Biochemist: The target is ejaculatory bulb-specific protein 3-like from Nesoprosopis: MRCYIVLLTLSLLACTYAQDRYSDRYDNIDILSILGNEQQRNEYYNCLMGMGPCVTEAQNYFKGIFPEMITTNCRKCTPRQNVYLFMVQNWYQRNQPERWTALVNRMNSIQQQSQPSGT

The starting design is a 72-residue minibinder: MNLEKLLSPEKFEMAKKVIRQILTMPDFVLDKEEKDEAIKEAIKIALKTDDPELIDEYFDFKVEEVEKELNQ

Here is the predicted structure of the unmutated complex.
Amino acid sequence: MRCYIVLLTLSLLACTYAQDRYSDRYDNIDILSILGNEQQRNEYYNCLMGMGPCVTEAQNYFKGIFPEMITTNCRKCTPRQNVYLFMVQNWYQRNQPERWTALVNRMNSIQQQSQPSGT
Amino acid sequence: MNLEKLLSPEKFEMAKKVIRQILTMPDFVLDKEEKDEAIKEAIKIALKTDDPELIDEYFDFKVEEVEKELNQ
Repeated sequence: MRCYIVLLTLSLLACTYAQDRYSDRYDNIDILSILGNEQQRNEYYNCLMGMGPCVTEAQNYFKGIFPEMITTNCRKCTPRQNVYLFMVQNWYQRNQPERWTALVNRMNSIQQQSQPSGT
Repeated sequence: MNLEKLLSPEKFEMAKKVIRQILTMPDFVLDKEEKDEAIKEAIKIALKTDDPELIDEYFDFKVEEVEKELNQ
């Protein structure tokens, strides 16, 4: 009896924890190489901004979560995704701050159109 | 520890800044265990390595250095 009840309770807790974080399926990108390569960097930027195609599964995935990542201060991010956002933000604020501002403004606009949810 | 020789100056500065940002995050966003994991992920990314001994050695040295600077 105790083992059955404990197993059920643990199962429910595990499901709750798993749904509080984004998938880590694409946490294998080489973010510093992307940031250091103008073509790859701009491909990602244009994909996120809707100014060019999203050509990889990783680009499509991150485009889908990026508005929430930005507007919630990465609340649902894996530890590695927090690192990705810090590195991206630091690079753009140092090198191209106007493009960072434009990206953040677009993410906020997308969130407002979708009426931000707590999910 | 010779991080400067393992990384370009730009990547070294980026990694150190990210570690500082992680250590200063509120614990309700990233708790201590999550901060340690994030710092190790940042080291993996910066050094392009999965070698746990190198990651742990760098972690101990660099985190101590950054924490000392933050307390000054």

Where do the two meet?

Structural biologist: On a mostly helical surface of the target. The binder's first helix lies against target Phe86, Met87, Asn90 and Trp91. Its second helix covers target Leu32, Pro79, Val83, Tyr84 and Met87, and forms salt bridges with target Arg21 and Arg80. All the structures and outcomes we discuss are computed, not measured in experiments.

Biochemist: Each trial changes the current lead, which at first is the starting design. Would p.Gln21Met make the binder better?

Structural biologist: Probably not; it looks worse. Binder Gln21, in the first helix, rests against target Phe86 and hydrogen-bonds to target Asn90. Methionine lacks the amide that makes this bond, which may explain the decline, though the variant cannot be placed reliably on the target.

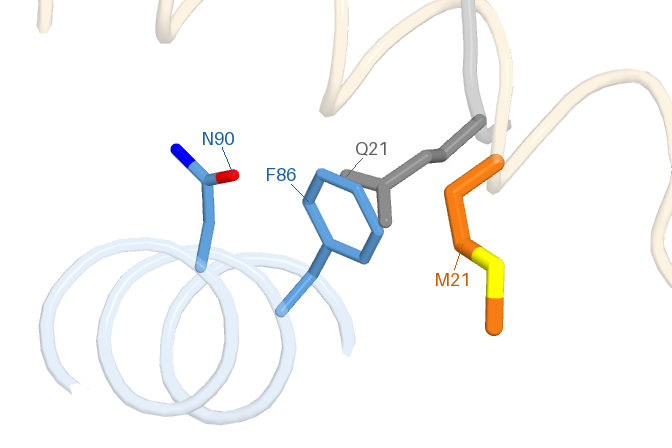
The p.Gln21Met change beside target Phe86 and Asn90, with the old side chain gray, the new one orange and target residues blue. Here and below, any dashes link polar atoms that lie close in one sampled model; only those that persist from model to model count as bonds in the text.

Biochemist: How would you classify the effect of p.Val18Ile with p.Ala42Lys on binding: increased, decreased or unchanged?

Structural biologist: Decreased, by prediction. Binder Val18 sits against target Phe86 and Met87, and binder Ala42 against target Val83. Both replacements add bulk at hydrophobic contacts, and lysine adds charge. No dependable arrangement of the complex emerges, and neither change can be blamed alone.

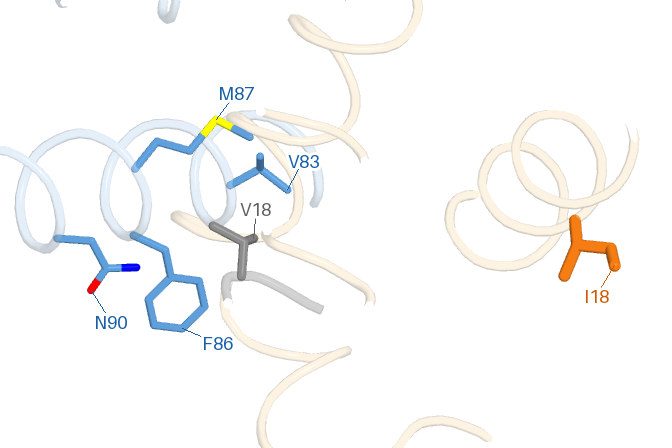
The p.Val18Ile change laid onto the earlier design's pose, with target Val83, Phe86, Met87 and Asn90.

Biochemist: Would the p.Glu34Asp variant be a stronger or a weaker candidate?

Structural biologist: Neither; it is predicted to be about equivalent. Binder Glu34, in the second helix, forms a salt bridge with target Arg21. The shorter aspartate keeps that bridge and also meets target Pro79, so either acid seems to serve. Glutamate stays.

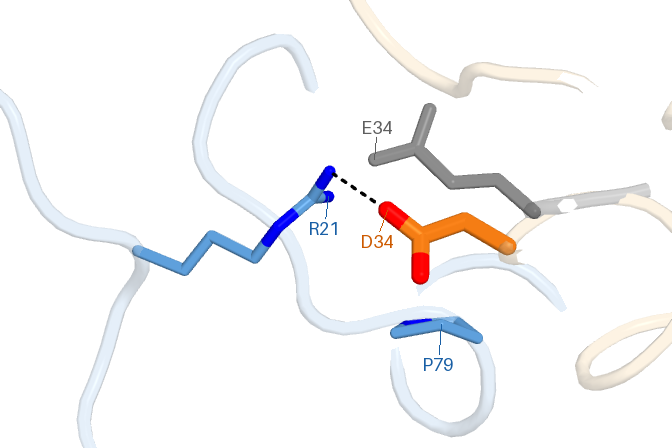
The p.Glu34Asp change with target Arg21 and Pro79.

Biochemist: How does p.Ala46Met affect affinity for the target?

Structural biologist: It raises the predicted affinity. Binder Ala46, in the second helix, only grazes target Leu32, whereas methionine reaches target Met87. A longer, flexible nonpolar side chain plausibly covers hydrophobic surface that alanine leaves open. This variant becomes the current lead.

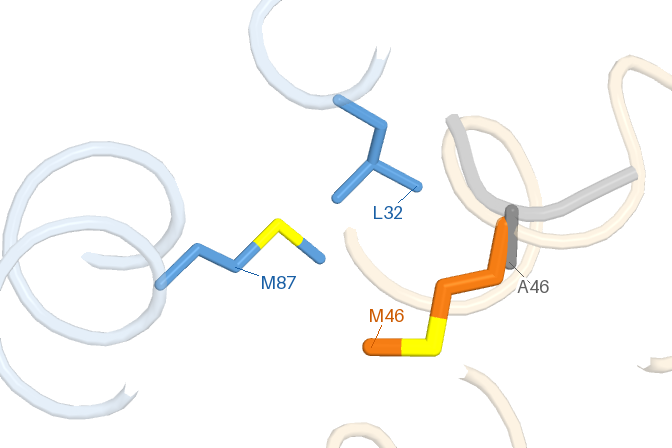
The p.Ala46Met change with target Leu32 and Met87.

Biochemist: Does p.Ile45Tyr weaken or strengthen the association?

Structural biologist: It is predicted to weaken it greatly. In the current lead, Ile45 nestles among target Leu32, Arg80, Tyr84 and Met87. With tyrosine, the binder's placement becomes uncertain. I infer that a long ring with a polar tip fits poorly where a compact aliphatic group sits.

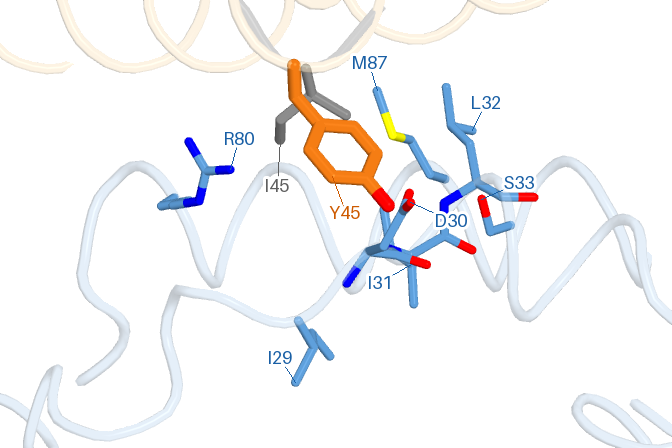
The p.Ile45Tyr change laid onto the earlier pose, with target residues including Leu32, Arg80 and Met87.

Biochemist: Would p.Ile22Trp improve the binder?

Structural biologist: Probably not; it looks far worse. Binder Ile22, in the first helix, leans on target Phe86, as do binder Val18, Gln21 and Met25. The tryptophan variant has no trustworthy docked position, perhaps because its large indole crowds that cluster.

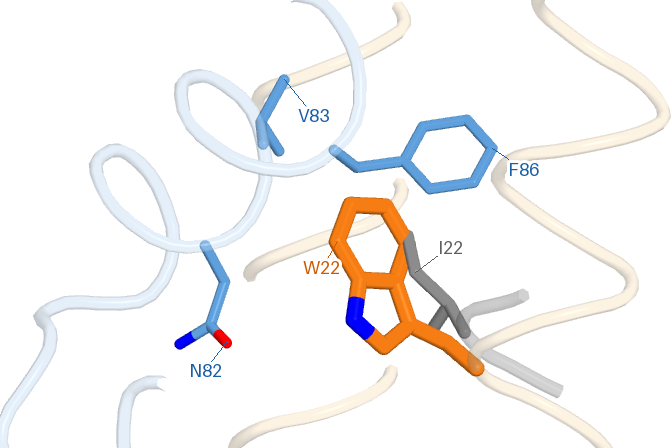
The p.Ile22Trp change with target Asn82, Val83 and Phe86.

Biochemist: Is binding increased, decreased or unchanged with p.Glu41Asn?

Structural biologist: Sharply decreased, the prediction says. Binder Glu41, in the second helix, lies along target Arg80 and pairs with its charge. Asparagine is shorter and neutral, so losing the salt bridge is a likely cause, although the variant's complex is too uncertain to inspect.

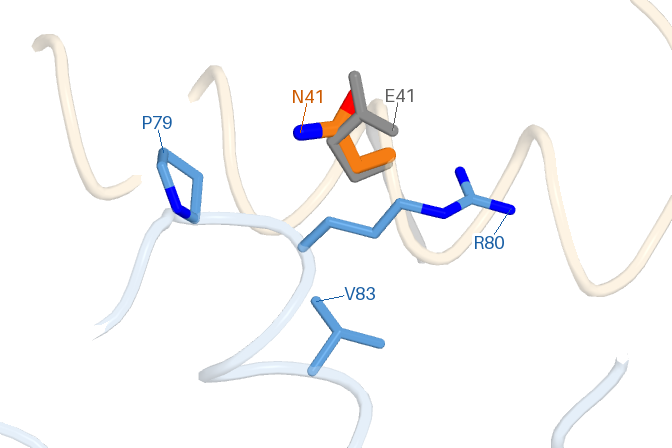
The p.Glu41Asn change laid onto the earlier pose, with target Pro79, Arg80 and Val83.

Biochemist: Would p.Lys17Gln give a stronger or a weaker candidate?

Structural biologist: Neither; it seems equivalent in the model. Binder Lys17, in the first helix, rests on target Asn90, which glutamine hardly reaches. Binder Ile45 also loses its contact with target Tyr84. Neither contact appears decisive, and lysine stays.

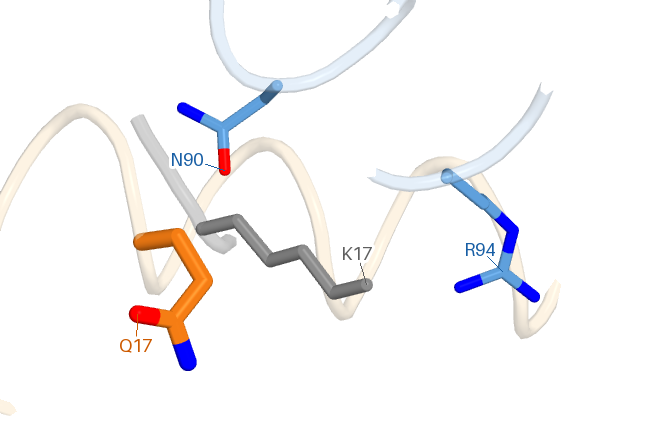
The p.Lys17Gln change with target Asn90 and Arg94.

Biochemist: What does p.Ala42Glu do to affinity?

Structural biologist: It is expected to lower it a great deal. The methyl group of binder Ala42, in the second helix, fits against target Val83, and the glutamate variant finds no convincing fit. A larger, charged group is probably hard to accommodate so close to a nonpolar surface. That would also agree with the trial that included lysine here.

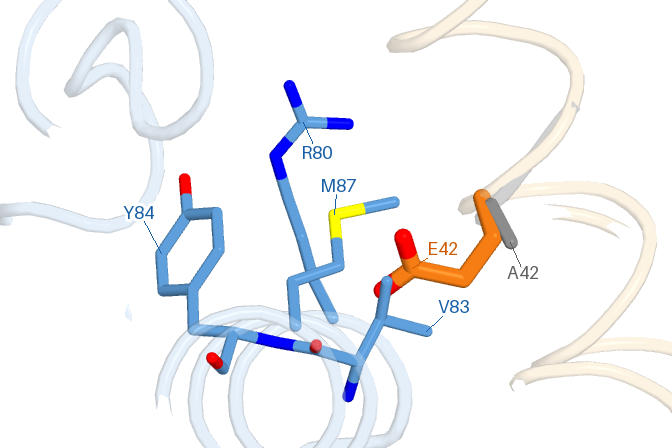
The p.Ala42Glu change laid onto the earlier pose, with target Arg80, Val83, Tyr84 and Met87.

Biochemist: Do p.Gln21Val and p.Ile45Tyr together weaken or strengthen the association?

Structural biologist: They weaken the modelled association severely, leaving no reliable picture of the complex. Valine cannot reproduce the hydrogen bond from binder Gln21 to target Asn90, and tyrosine again replaces the isoleucine beside target Leu32 and Met87. Tyrosine is very damaging alone, so this trial says little about valine.

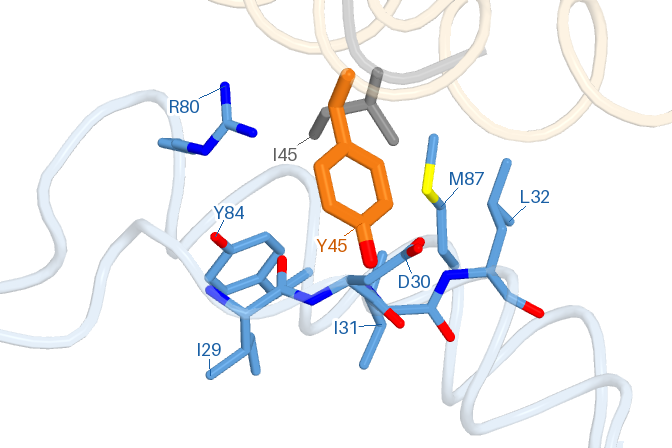
The p.Ile45Tyr change laid onto the earlier pose, with target residues including Leu32, Arg80, Tyr84 and Met87.

Biochemist: Would p.Lys11His with p.Phe28Glu make the binder better?

Structural biologist: Probably, yes; it looks far better. Binder position 11, in the first helix, only brushes target Leu32 with either side chain. Binder Phe28, in the loop, skims target Arg75, while glutamate there makes no lasting target contact. Elsewhere, binder Glu10 now meets target Arg94 and binder Met46 adds target Leu32, while binder Ile45 loses target Tyr84.

The changed residues' own contacts don't explain the gain. The binder may settle slightly differently, but neither change can take the credit alone. Both are carried into the current lead.

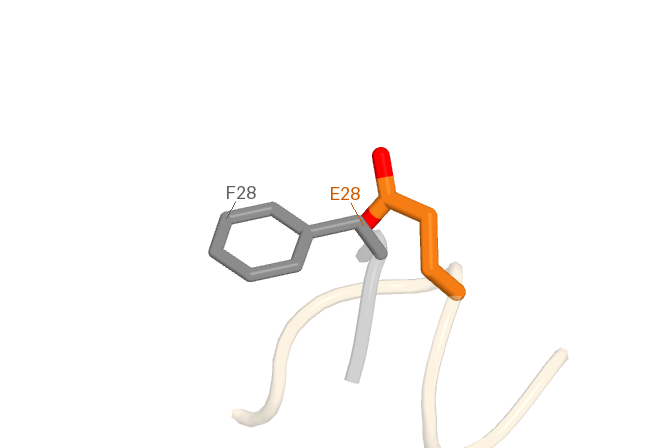
The p.Phe28Glu change, with no target residue close enough to be drawn.

Biochemist: How would you classify binding after p.Lys62Met?

Structural biologist: Increased, as computed. Binder position 62 is in the third helix, where neither lysine nor methionine keeps in touch with the target, so contacts offer no explanation. An effect on the binder's own fold is conceivable. The change joins the current lead.

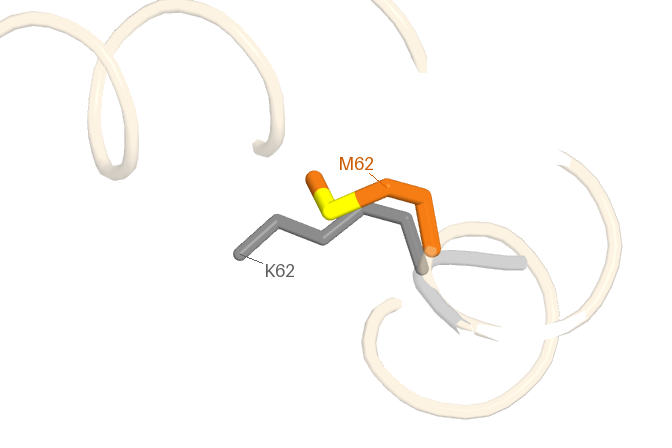
The p.Lys62Met change, with no target residue near enough to be shown.

Biochemist: Would a variant with p.Met14Phe and p.Leu30Trp be a stronger or a weaker candidate?

Structural biologist: Much weaker, the prediction suggests. Binder Met14, in the first helix, lies against target Met87 and Trp91; phenylalanine keeps those and adds target Asn90. In the loop, binder Leu30 scarcely reaches target Arg21 and Asn82, whereas tryptophan settles on target Asn82 and Phe86. Binder Ile45 also gains target Val83.

However, hydrogen bonds that the current lead makes from Gln21 to target Gln89 and from the Val29 backbone to target Arg21 disappear. Binder Lys17 also leaves target Asn90 and sits near the like charge of target Arg94. The added bulk seems to buy packing at the expense of polar contacts, though the two changes cannot be separated.

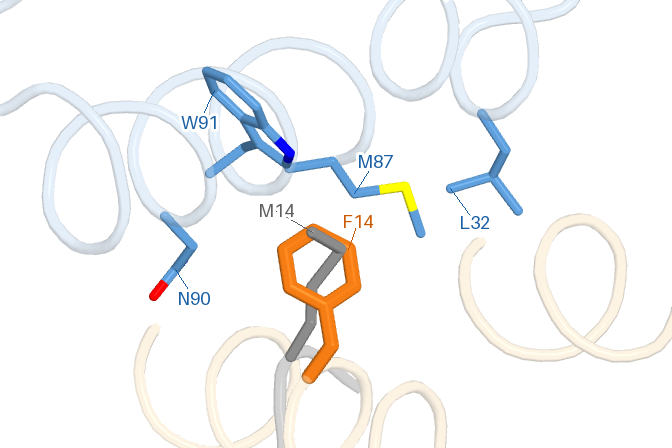
The p.Met14Phe change with target Leu32, Met87, Asn90 and Trp91.

Biochemist: How do p.Val18Asp and p.Glu37Arg together affect affinity?

Structural biologist: They lower the predicted affinity steeply. Aspartate puts a charge where binder Val18 meets hydrophobic target Phe86 and Met87. Arginine reverses the charge of binder Glu37, which rests on target Pro79, next to target Arg80. Either could be harmful, and the variant has no credible placement to examine.

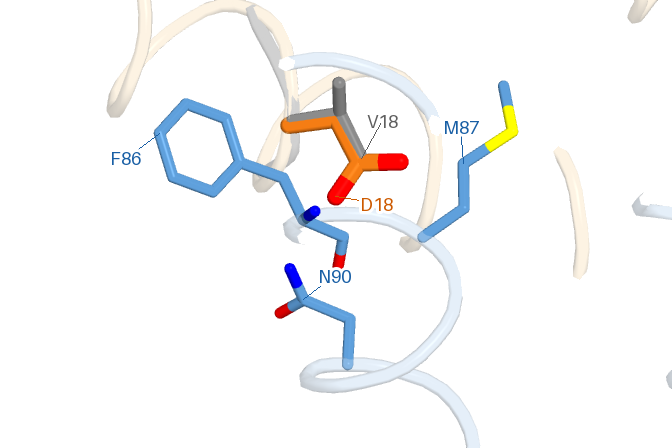
The p.Val18Asp change laid onto the earlier pose, with target Phe86, Met87 and Asn90.

Biochemist: Does p.Gln21Met, now made on the current lead, weaken or strengthen the association?

Structural biologist: It weakens it greatly in the model. Binder Gln21 here hydrogen-bonds to target Gln89 and Asn90, and methionine keeps only the packing against target Phe86. Binder Val29 also loses its backbone bond to target Arg21 and its contact with target Arg75. New packing of binder Glu41 against target Arg80 and binder Ile45 against target Val83 apparently cannot compensate.

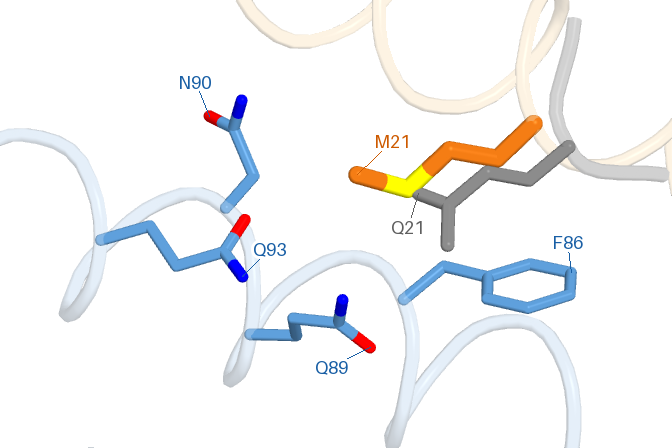
The p.Gln21Met change with target Phe86, Gln89, Asn90 and Gln93.

Biochemist: Would p.Met14Val make a better binder?

Structural biologist: Probably not; it looks much worse. Valine gives up methionine's contacts with target Met87 and Trp91 and merely grazes target Asn90. Binder Gln21 also loses its bond to target Gln89. A short, branched side chain seems unable to span the gap to that hydrophobic patch.

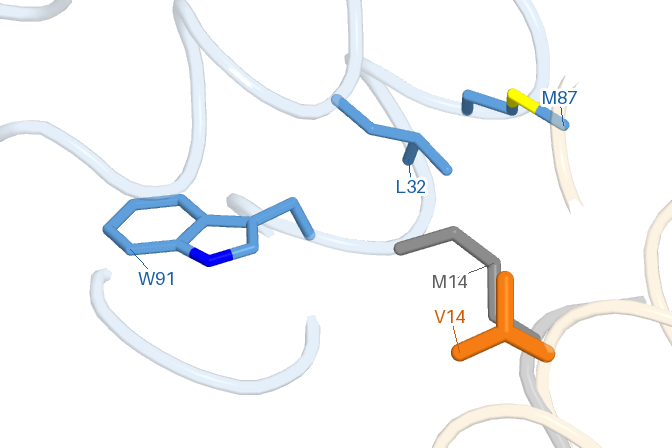
The p.Met14Val change with target Leu32, Met87 and Trp91.

Biochemist: With p.Glu10Gln and p.Glu37Gln, is binding increased, decreased or unchanged?

Structural biologist: Essentially unchanged, by prediction. Binder position 10 still lies against target Arg94, and binder position 37 against target Pro79. Glutamine has nearly the shape of glutamate, so these contacts appear not to need the charge. Neither change is kept.

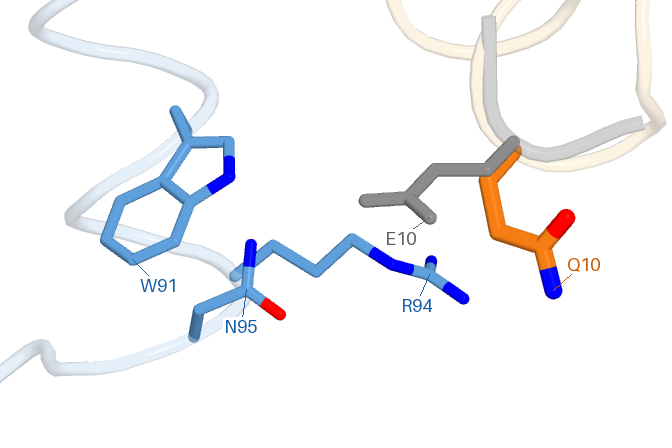
The p.Glu10Gln change with target Trp91, Arg94 and Asn95.

Biochemist: Is the p.Asp27Asn variant a stronger or a weaker candidate?

Structural biologist: Neither; the computed result is about the same. This binder loop position has no persistent contact with the target before or after, which may be why removing its charge matters little. Aspartate stays.

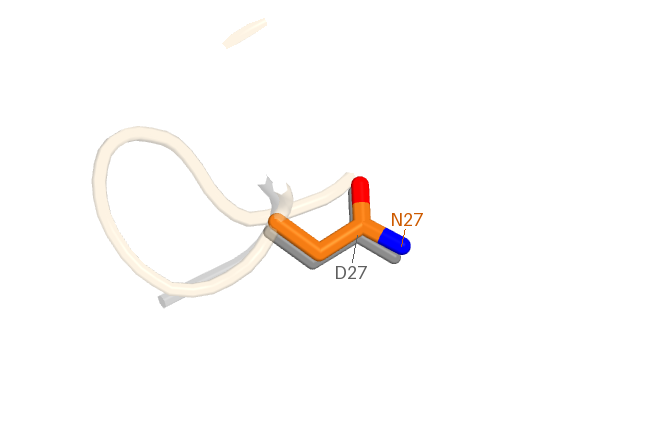
The p.Asp27Asn change, with no target residue close enough to be drawn.

Biochemist: How does p.Gln21Glu affect affinity?

Structural biologist: It is predicted to lower it sharply. Glutamate still meets target Phe86 but loses the hydrogen bonds to target Gln89 and Asn90. Glutamine's amide can both donate and accept hydrogen bonds, whereas a carboxylate only accepts and is costly to remove from water. Taken with the methionine trials, this suggests that the amide itself matters.

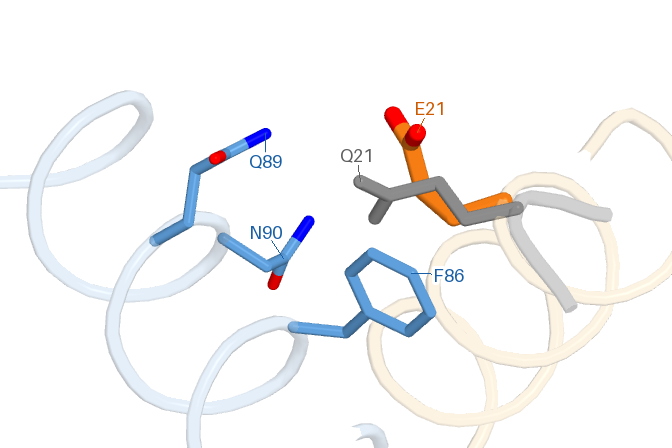
The p.Gln21Glu change with target Phe86, Gln89 and Asn90.

Biochemist: Which design comes out best overall?

Structural biologist: The one carrying p.Lys11His, p.Phe28Glu, p.Ala46Met and p.Lys62Met. It is predicted to be far better than the starting design, and its interface is modelled with confidence.

Its sequence is: MNLEKLLSPEHFEMAKKVIRQILTMPDEVLDKEEKDEAIKEAIKIMLKTDDPELIDEYFDFMVEEVEKELNQ

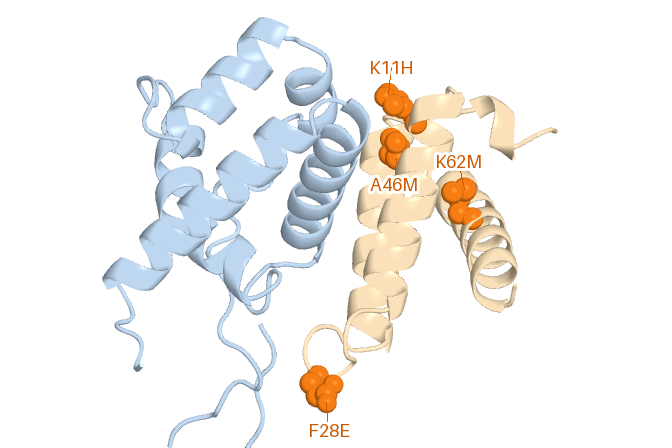
The whole final complex, with the target pale blue, the binder pale orange and the side chains that differ from the start as orange spheres.

Biochemist: So what does this target want from a binder?

Structural biologist: The predictions favor nonpolar side chains of well-matched size at the center. Binder Met14 reaches target Met87 and Trp91, while binder Val18, Ile22 and Met25 gather around target Phe86. On the binder's second helix, they favor small Ala42 against target Val83, with aliphatic Ile45 and long Met46 over target Leu32 and Met87.

Among polar contacts, they favor an amide at binder position 21 for target Gln89 and Asn90, and glutamate at binder position 41 for target Arg80. Either acid at binder position 34 can pair with target Arg21. The final binder's loop also offers the Val29 backbone to target Arg21 and Asp31 to target Arg2, though no trial changes those residues. Binder His11 with Glu28, as a pair, and Met62 are favored for reasons their own contacts don't reveal, while charge seems dispensable at binder positions 10, 17, 27 and 37.

In the binder, the predictions argue against large aromatics at 22 or 45, valine at 14, glutamate at 42, asparagine at 41 and losing the amide at 21. On the evidence of paired changes only, they also disfavor bulky rings at 14 and 30 together, isoleucine at 18 with lysine at 42, and aspartate at 18 with arginine at 37.